Redesigning a minibinder for a phytocyanin domain-containing protein

Target sequence: MDTKAKGVLVFLVIATMASGRESKTMLVGDSEGWSAGTNYTQWAIQNKPFHINDTLVFKYPAPDNSTAPMSVYLLPNMWSYTTCEFKEAKLLGSTTEGAGEGFKVKLKQRKPYYFASAEGNSYDCIAGLTKFIAVPSPRSLTHNHFSHKPSLLN

Starting binder, 72 residues: MEEKLEKFLKVMFRVSKEADKGLPDDEDIKVTKEEKELLQMFYKKYGKTNPFFFDFFINFPPYLDFDEDDDQ

In silico complex, binder last:
Amino acid sequence: MDTKAKGVLVFLVIATMASGRESKTMLVGDSEGWSAGTNYTQWAIQNKPFHINDTLVFKYPAPDNSTAPMSVYLLPNMWSYTTCEFKEAKLLGSTTEGAGEGFKVKLKQRKPYYFASAEGNSYDCIAGLTKFIAVPSPRSLTHNHFSHKPSLLN
Amino acid sequence: MEEKLEKFLKVMFRVSKEADKGLPDDEDIKVTKEEKELLQMFYKKYGKTNPFFFDFFINFPPYLDFDEDDDQ
């Protein structure tokens, strides 16, 4: 390996280390996938912090006569999320899009994302609690939220 | 007290509304000293037991600026 090739290799290693703030891909609900009855609030707590450009994967089977359908909706605000009101919700992943490698959502904006399944005439959301909130933070390039931000308890 | 509850709800809904619009990476949502005290009081009393308040308190604080350097 000549001197130029060694320099290119070192540069590539440094570049990948400098991008060590790379986005994560997370399987929503882990092995349970996207289904009614799983505690997604606890899952979200365990997977914090979310960052801009992280990817969420929602795995759910295609509907058949033995599986309840699932969907991925984005609710517009915290009130709609809390009350499971889908009137102004945006459908992201239809009931057929969760099979195989799953349905993927990239968190591109610094805003709250209110995810829910609307299936079973909103049963999934209301009684099944098939919902969670993701609030992505910026990466530390512009300012350091984690080292300076006091908790509400302080 | 119902007056403090109303003020707290106004803060909570203002914060969520501002956040829902999307924030610049370097701009947090300003919270006054009075608003911070309301949030702390309701977090202590209801934050772990009320599901609606719980969802707010576990998710939104990273977007808030509690800067108290200057008193007005």

The site on this phytocyanin domain-containing protein combined a largely nonpolar surface (target M78, P112, Y114, I133 and V135), a basic loop (R110 and K111) and a greasy tail (P150, L152 and L153). The binder's third helix supplied most of the starting contacts, while an acidic loop met target R110. Every structure and effect on binding described here came from computation, not experiment. Each round altered the best binder so far, the incumbent.

Round 1. The F8A, F53L and Y63L variant was predicted to bind tighter than the starting design. Binder L63 kept the tyrosine's packing against target R110, P112 and V135 but gave up hydrogen bonds to the K111 and P136 backbones, suggesting that a nonpolar side chain sufficed. Positions 8 and 53 made no steady contact before or after, though they may have contributed indirectly. All three changes were carried forward.

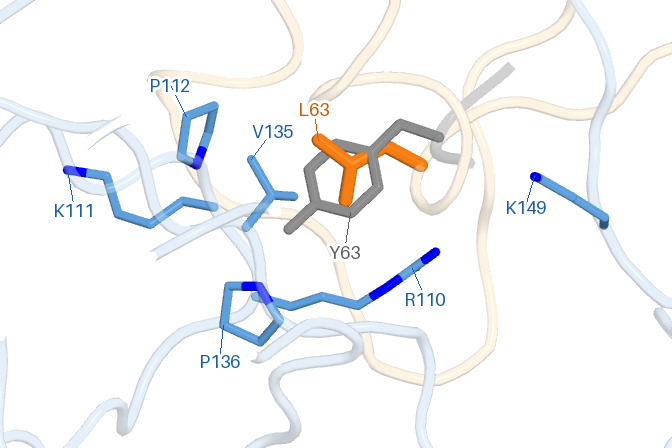
Y63L beside target R110, K111, P112 and V135, with the old side chain gray, the new one orange and target residues blue. In every panel, a dashed line is a polar contact in that particular model; only those that persist from model to model count as bonds in the text.

Round 2. Against the incumbent, K36R with F52S lost on predicted binding. Binder F52 had rested against target M78, W79 and T82; serine instead met Y81 and T82 and hydrogen-bonded to K131. Position 36 lost its faint touch on the target's tail, and the binder shifted. Neither change could be blamed alone, and the pair was dropped.

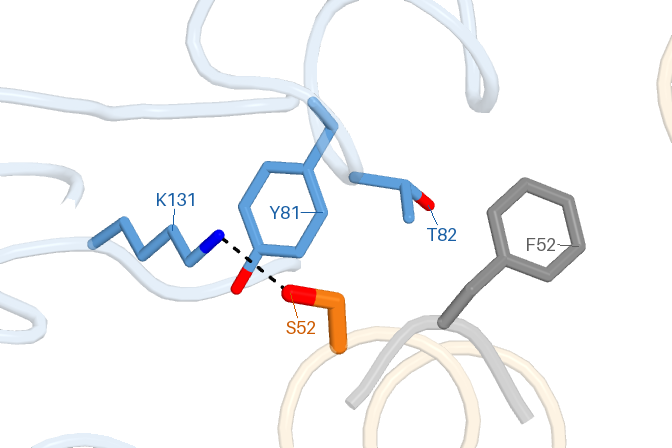
F52S with target Y81, T82 and K131, the old binder overlaid on the new pose.

Round 3. The L23K and D25N substitutions sharply reduced modelled affinity. Binder L23 had lain against target R110, their backbones hydrogen-bonded, whereas lysine only grazed it. Position 25 stayed peripheral, and the pose moved. Adding a positive charge and removing a negative one plausibly made the loop a poorer partner for arginine.

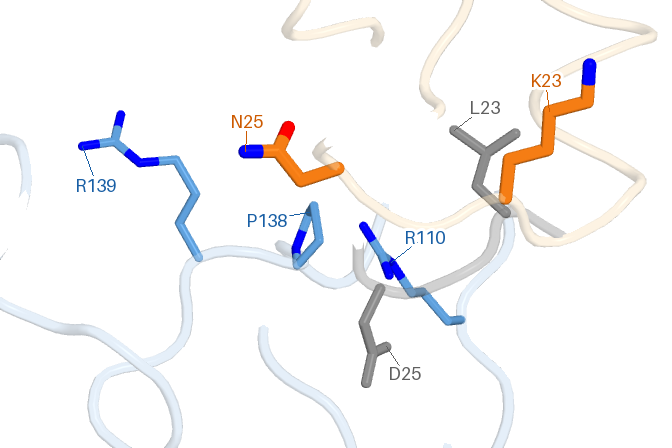
L23K and D25N with target R110, P138 and R139, the old binder overlaid on the new pose.

Round 4. Binding after F13W, A19H and D26H was computed to be much weaker. Binder positions 13 and 19 still met target W79 and P112, respectively, and H26 newly brushed R110. However, binder L63 lost its packing against target R110 and P112. The larger histidine at 19 may have crowded that corner.

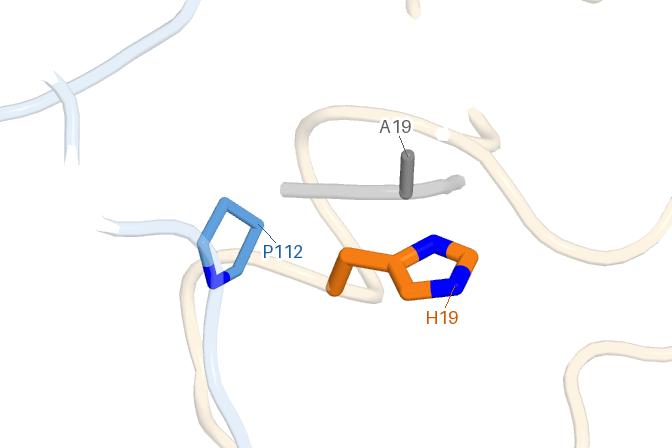
A19H beside target P112.

Round 5. Applied to the incumbent, F56A and F57I were predicted to be highly detrimental to binding. Both binder rings had leaned on target L152, with F57 also reaching L153. Afterwards, A56 met target M78 and I57 had no steady partner. Removing both rings at once probably left too little nonpolar surface to hold the tail.

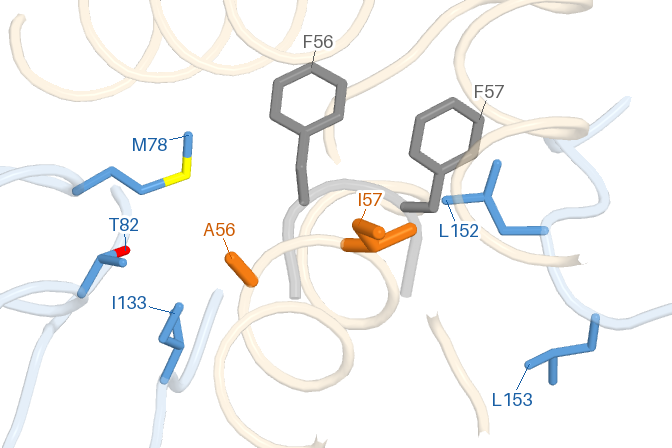
F56A and F57I with target M78, L152 and L153.

Round 6. Together, A19P, D20E and L23S were expected to weaken the complex greatly. The original residues had engaged target P112, Y114 and R110, respectively. The variant could not be placed reliably, so its contacts offered no explanation, although proline may have disrupted the binder's first helix.

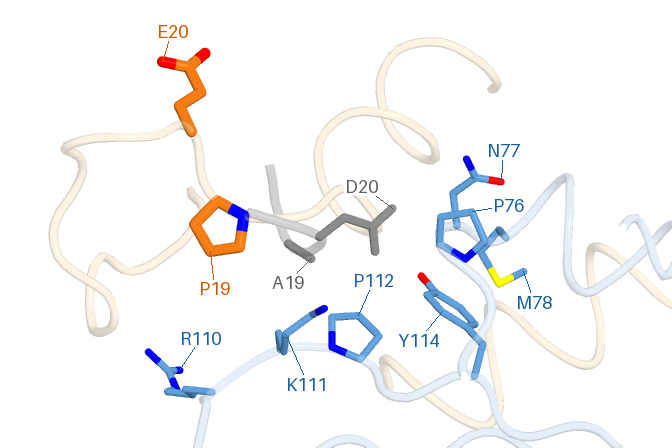
A19P and D20E overlaid on the earlier design's pose, near target N77, P112 and Y114.

Round 7. The A19I, I58M and F60K variant was predicted to bind far more weakly than the incumbent. Binder A19 and F60 had shared target P112, with F60 also touching M78, while binder I58 sat against target I45. No trustworthy pose emerged. Putting lysine's charge on a nonpolar patch was one plausible cause.

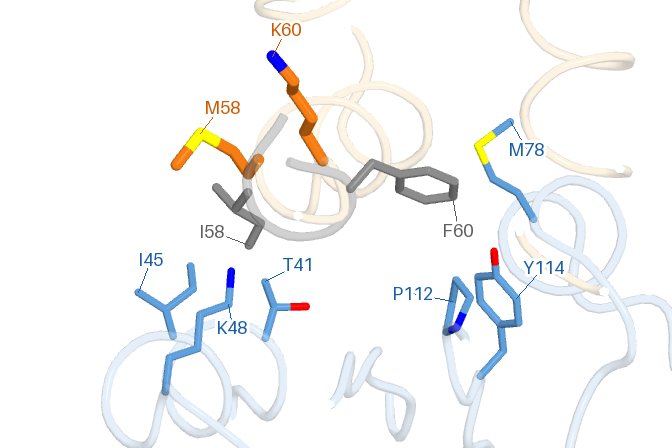
I58M and F60K with target I45, K48, M78 and P112.

Round 8. Against the incumbent, D25I, Q40R and F60Y lost heavily on computed binding. Binder Q40 had hydrogen-bonded to the backbone of target L152, but arginine found no lasting partner. Y60 traded packing on target M78 and P112 for a hydrogen bond to Y114, and position 25 remained marginal. The binder also shifted, breaking the backbone bonds from its L23 and P24 to target R110. Several anchors thus went at once.

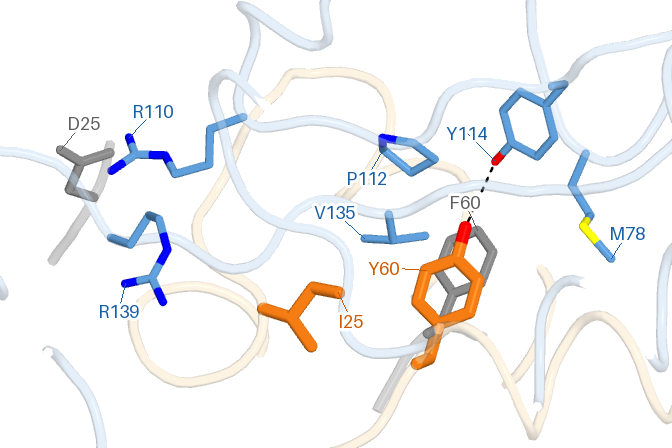
F60Y and D25I with target M78, R110, P112, Y114 and V135.

Round 9. The D20Q, D25Y and F56Y substitutions greatly reduced predicted affinity. Binder D20 had touched target N77 and hydrogen-bonded to Y114; the longer glutamine bonded to the P112 backbone instead. Y25 engaged target R139 more fully, and position 56 switched from target L152 to M78. In the altered pose, binder F52 and F60 both left M78, a loss the new polar contacts apparently could not repay.

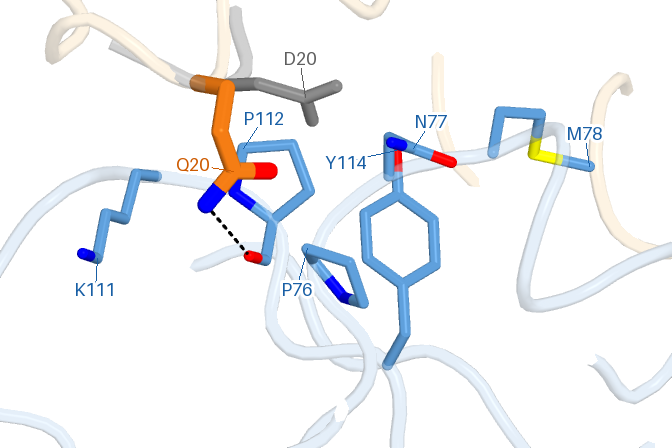
D20Q with target N77, P112 and Y114.

Round 10. Binding after A19Y, G22E and P61S was modelled as far weaker. Binder Y19 stayed on target P112, and E22 hydrogen-bonded to Q109, where glycine had only skimmed R110 and K111. Binder P61 had nestled against target P150 and L152, but serine scarcely reached L152. Lost tail packing, bulk at 19 or a stiffer loop could each have contributed.

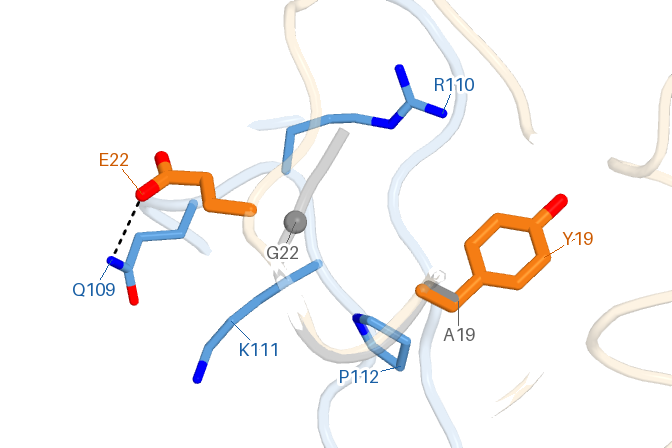
G22E and A19Y with target Q109, R110, K111 and P112.

Round 11. Applied to the incumbent, F52Y and F57Y were predicted to be roughly neutral for binding. Binder Y52 kept target M78 and T82, though not W79, and Y57 kept L152 and L153. With the rings preserved, the added hydroxyls seemed tolerated. The incumbent stayed.

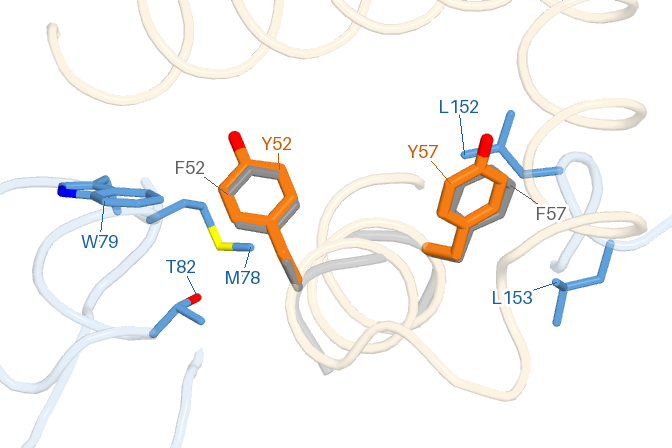
F52Y and F57Y with target M78, W79, T82, L152 and L153.

Round 12. Together, T49I, F52I and F60L were expected to weaken the complex. Binder I52 retained target W79 and T82 but lost M78, while L60 retained M78 but lost P112. Position 49 remained outside the interface. Leucine's shorter reach at 60 may have mattered, though it was not tested alone.

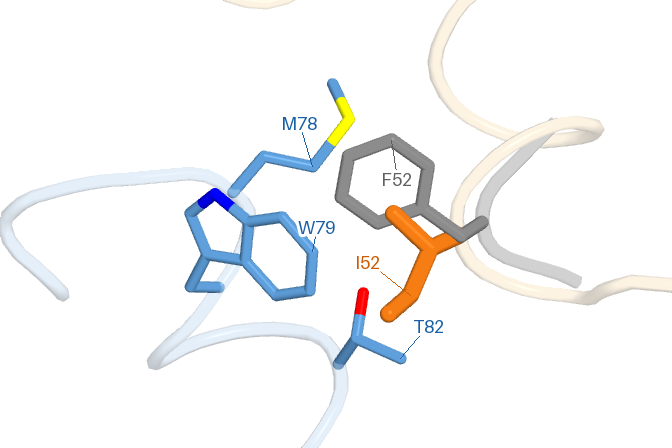
F52I with target M78, W79 and T82.

Round 13. The L39P and F66S variant was predicted to bind more weakly than the incumbent. Binder F66 had covered target P150 and L152, and L39 had grazed L152; neither replacement held a contact. The binder moved, and its F57 also left the tail. Both the missing ring and a proline within the second helix were reasonable suspects.

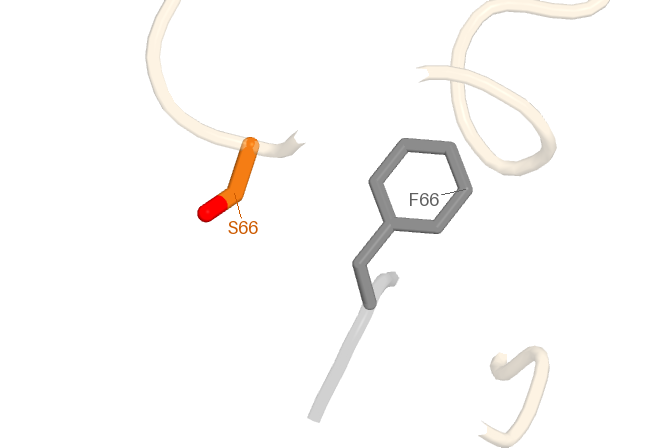
F66S, with the old binder overlaid on the new pose and no target residue near enough to draw.

Round 14. Against the incumbent, I58V with L64T lost on modelled binding. Binder V58 preserved the packing on target I45 and the backbone hydrogen bond to K48, while position 64 lost only a light touch on L152. These local differences explained little, but the pose shifted, separating binder Y43 from target L153 and binder F57 from target L152.

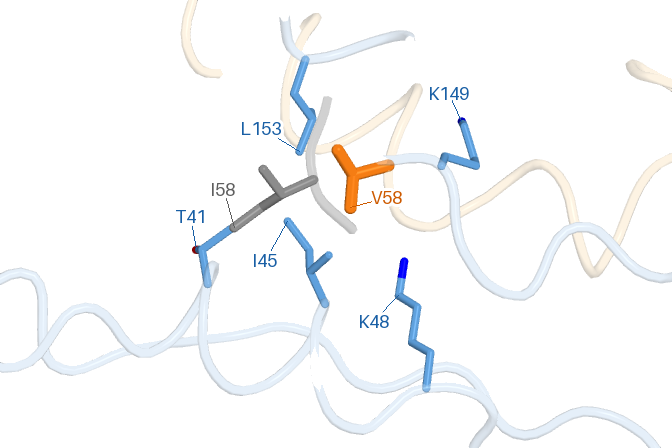
I58V with target T41, I45 and K48.

Round 15. The F13E and F52S substitutions enhanced predicted affinity. Binder position 13 gave up target W79, while S52 left M78 and W79, kept T82 and hydrogen-bonded to K131. Nearby, binder P51 and F54 gained target L129 and T41, perhaps because the helix could settle differently without the two rings. F52S had also appeared in the losing pair of round 2, so its accompanying change evidently mattered. Both changes were carried forward.

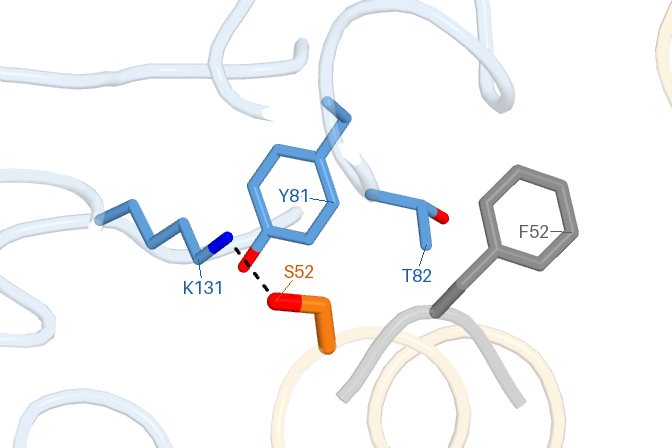
F52S beside target Y81, T82 and K131, the old binder overlaid on the new pose.

Round 16. Binding after D28Y, F57I and P62D was computed to be about the same as the new incumbent's. Binder position 28 lost its salt bridge to target R110, while position 62 exchanged a backbone bond to R110 for a salt bridge to K48. I57 settled on target L152 and L153, where phenylalanine had by now only brushed L153. Gains and losses may have cancelled, and the incumbent stayed.

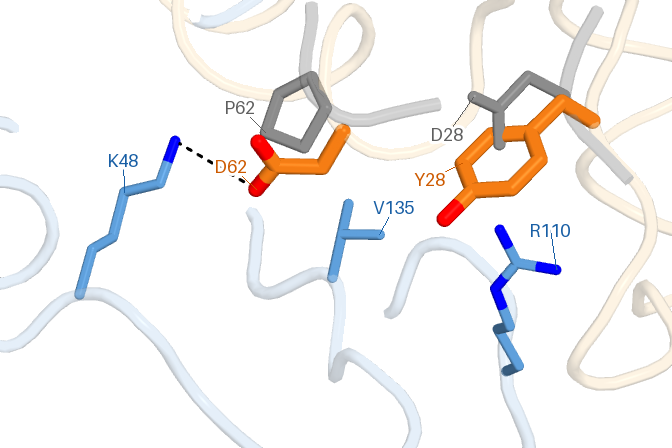
P62D and D28Y with target K48, R110 and V135.

The best design came from round 15 and carried F8A, F13E, F52S, F53L and Y63L: MEEKLEKALKVMERVSKEADKGLPDDEDIKVTKEEKELLQMFYKKYGKTNPSLFDFFINFPPLLDFDEDDDQ

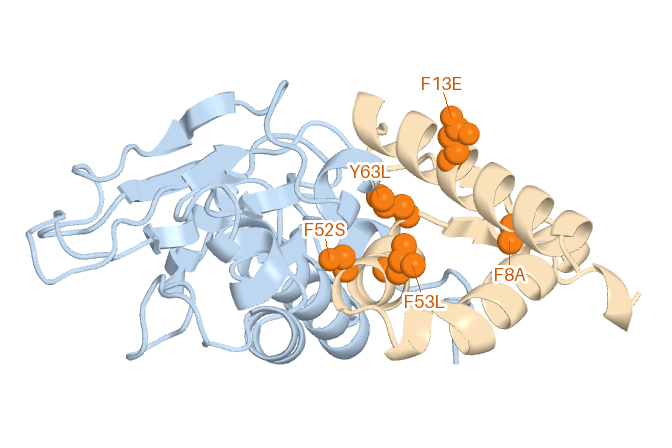
The final complex, with the target pale blue, the binder pale orange and side chains that differ from the start as orange spheres.

For this target, the predictions favored nonpolar packing bordered by specific polar contacts, although grouped changes made each preference an inference. At the center, they favored binder I58 on target I45, F60 on target P112 and Y114, and L63 on target R110, P112 and V135, with a small A19 alongside. Binder P61 and F66 supplied nonpolar cover for the target's tail, while position 57 accepted tyrosine or, in one setting, isoleucine.

Around that center, they favored binder D20 hydrogen-bonding to target Y114, and L23 within an acidic loop offering backbone hydrogen bonds to target R110. Paired with E13, a small polar S52 suited target K131, while binder D55 bonded to target T41 and Y81. The predictions disfavored combinations that enlarged binder A19, replaced D20 or F60, made the loop more positive, put proline into the first two helices, or stripped packing from target L152.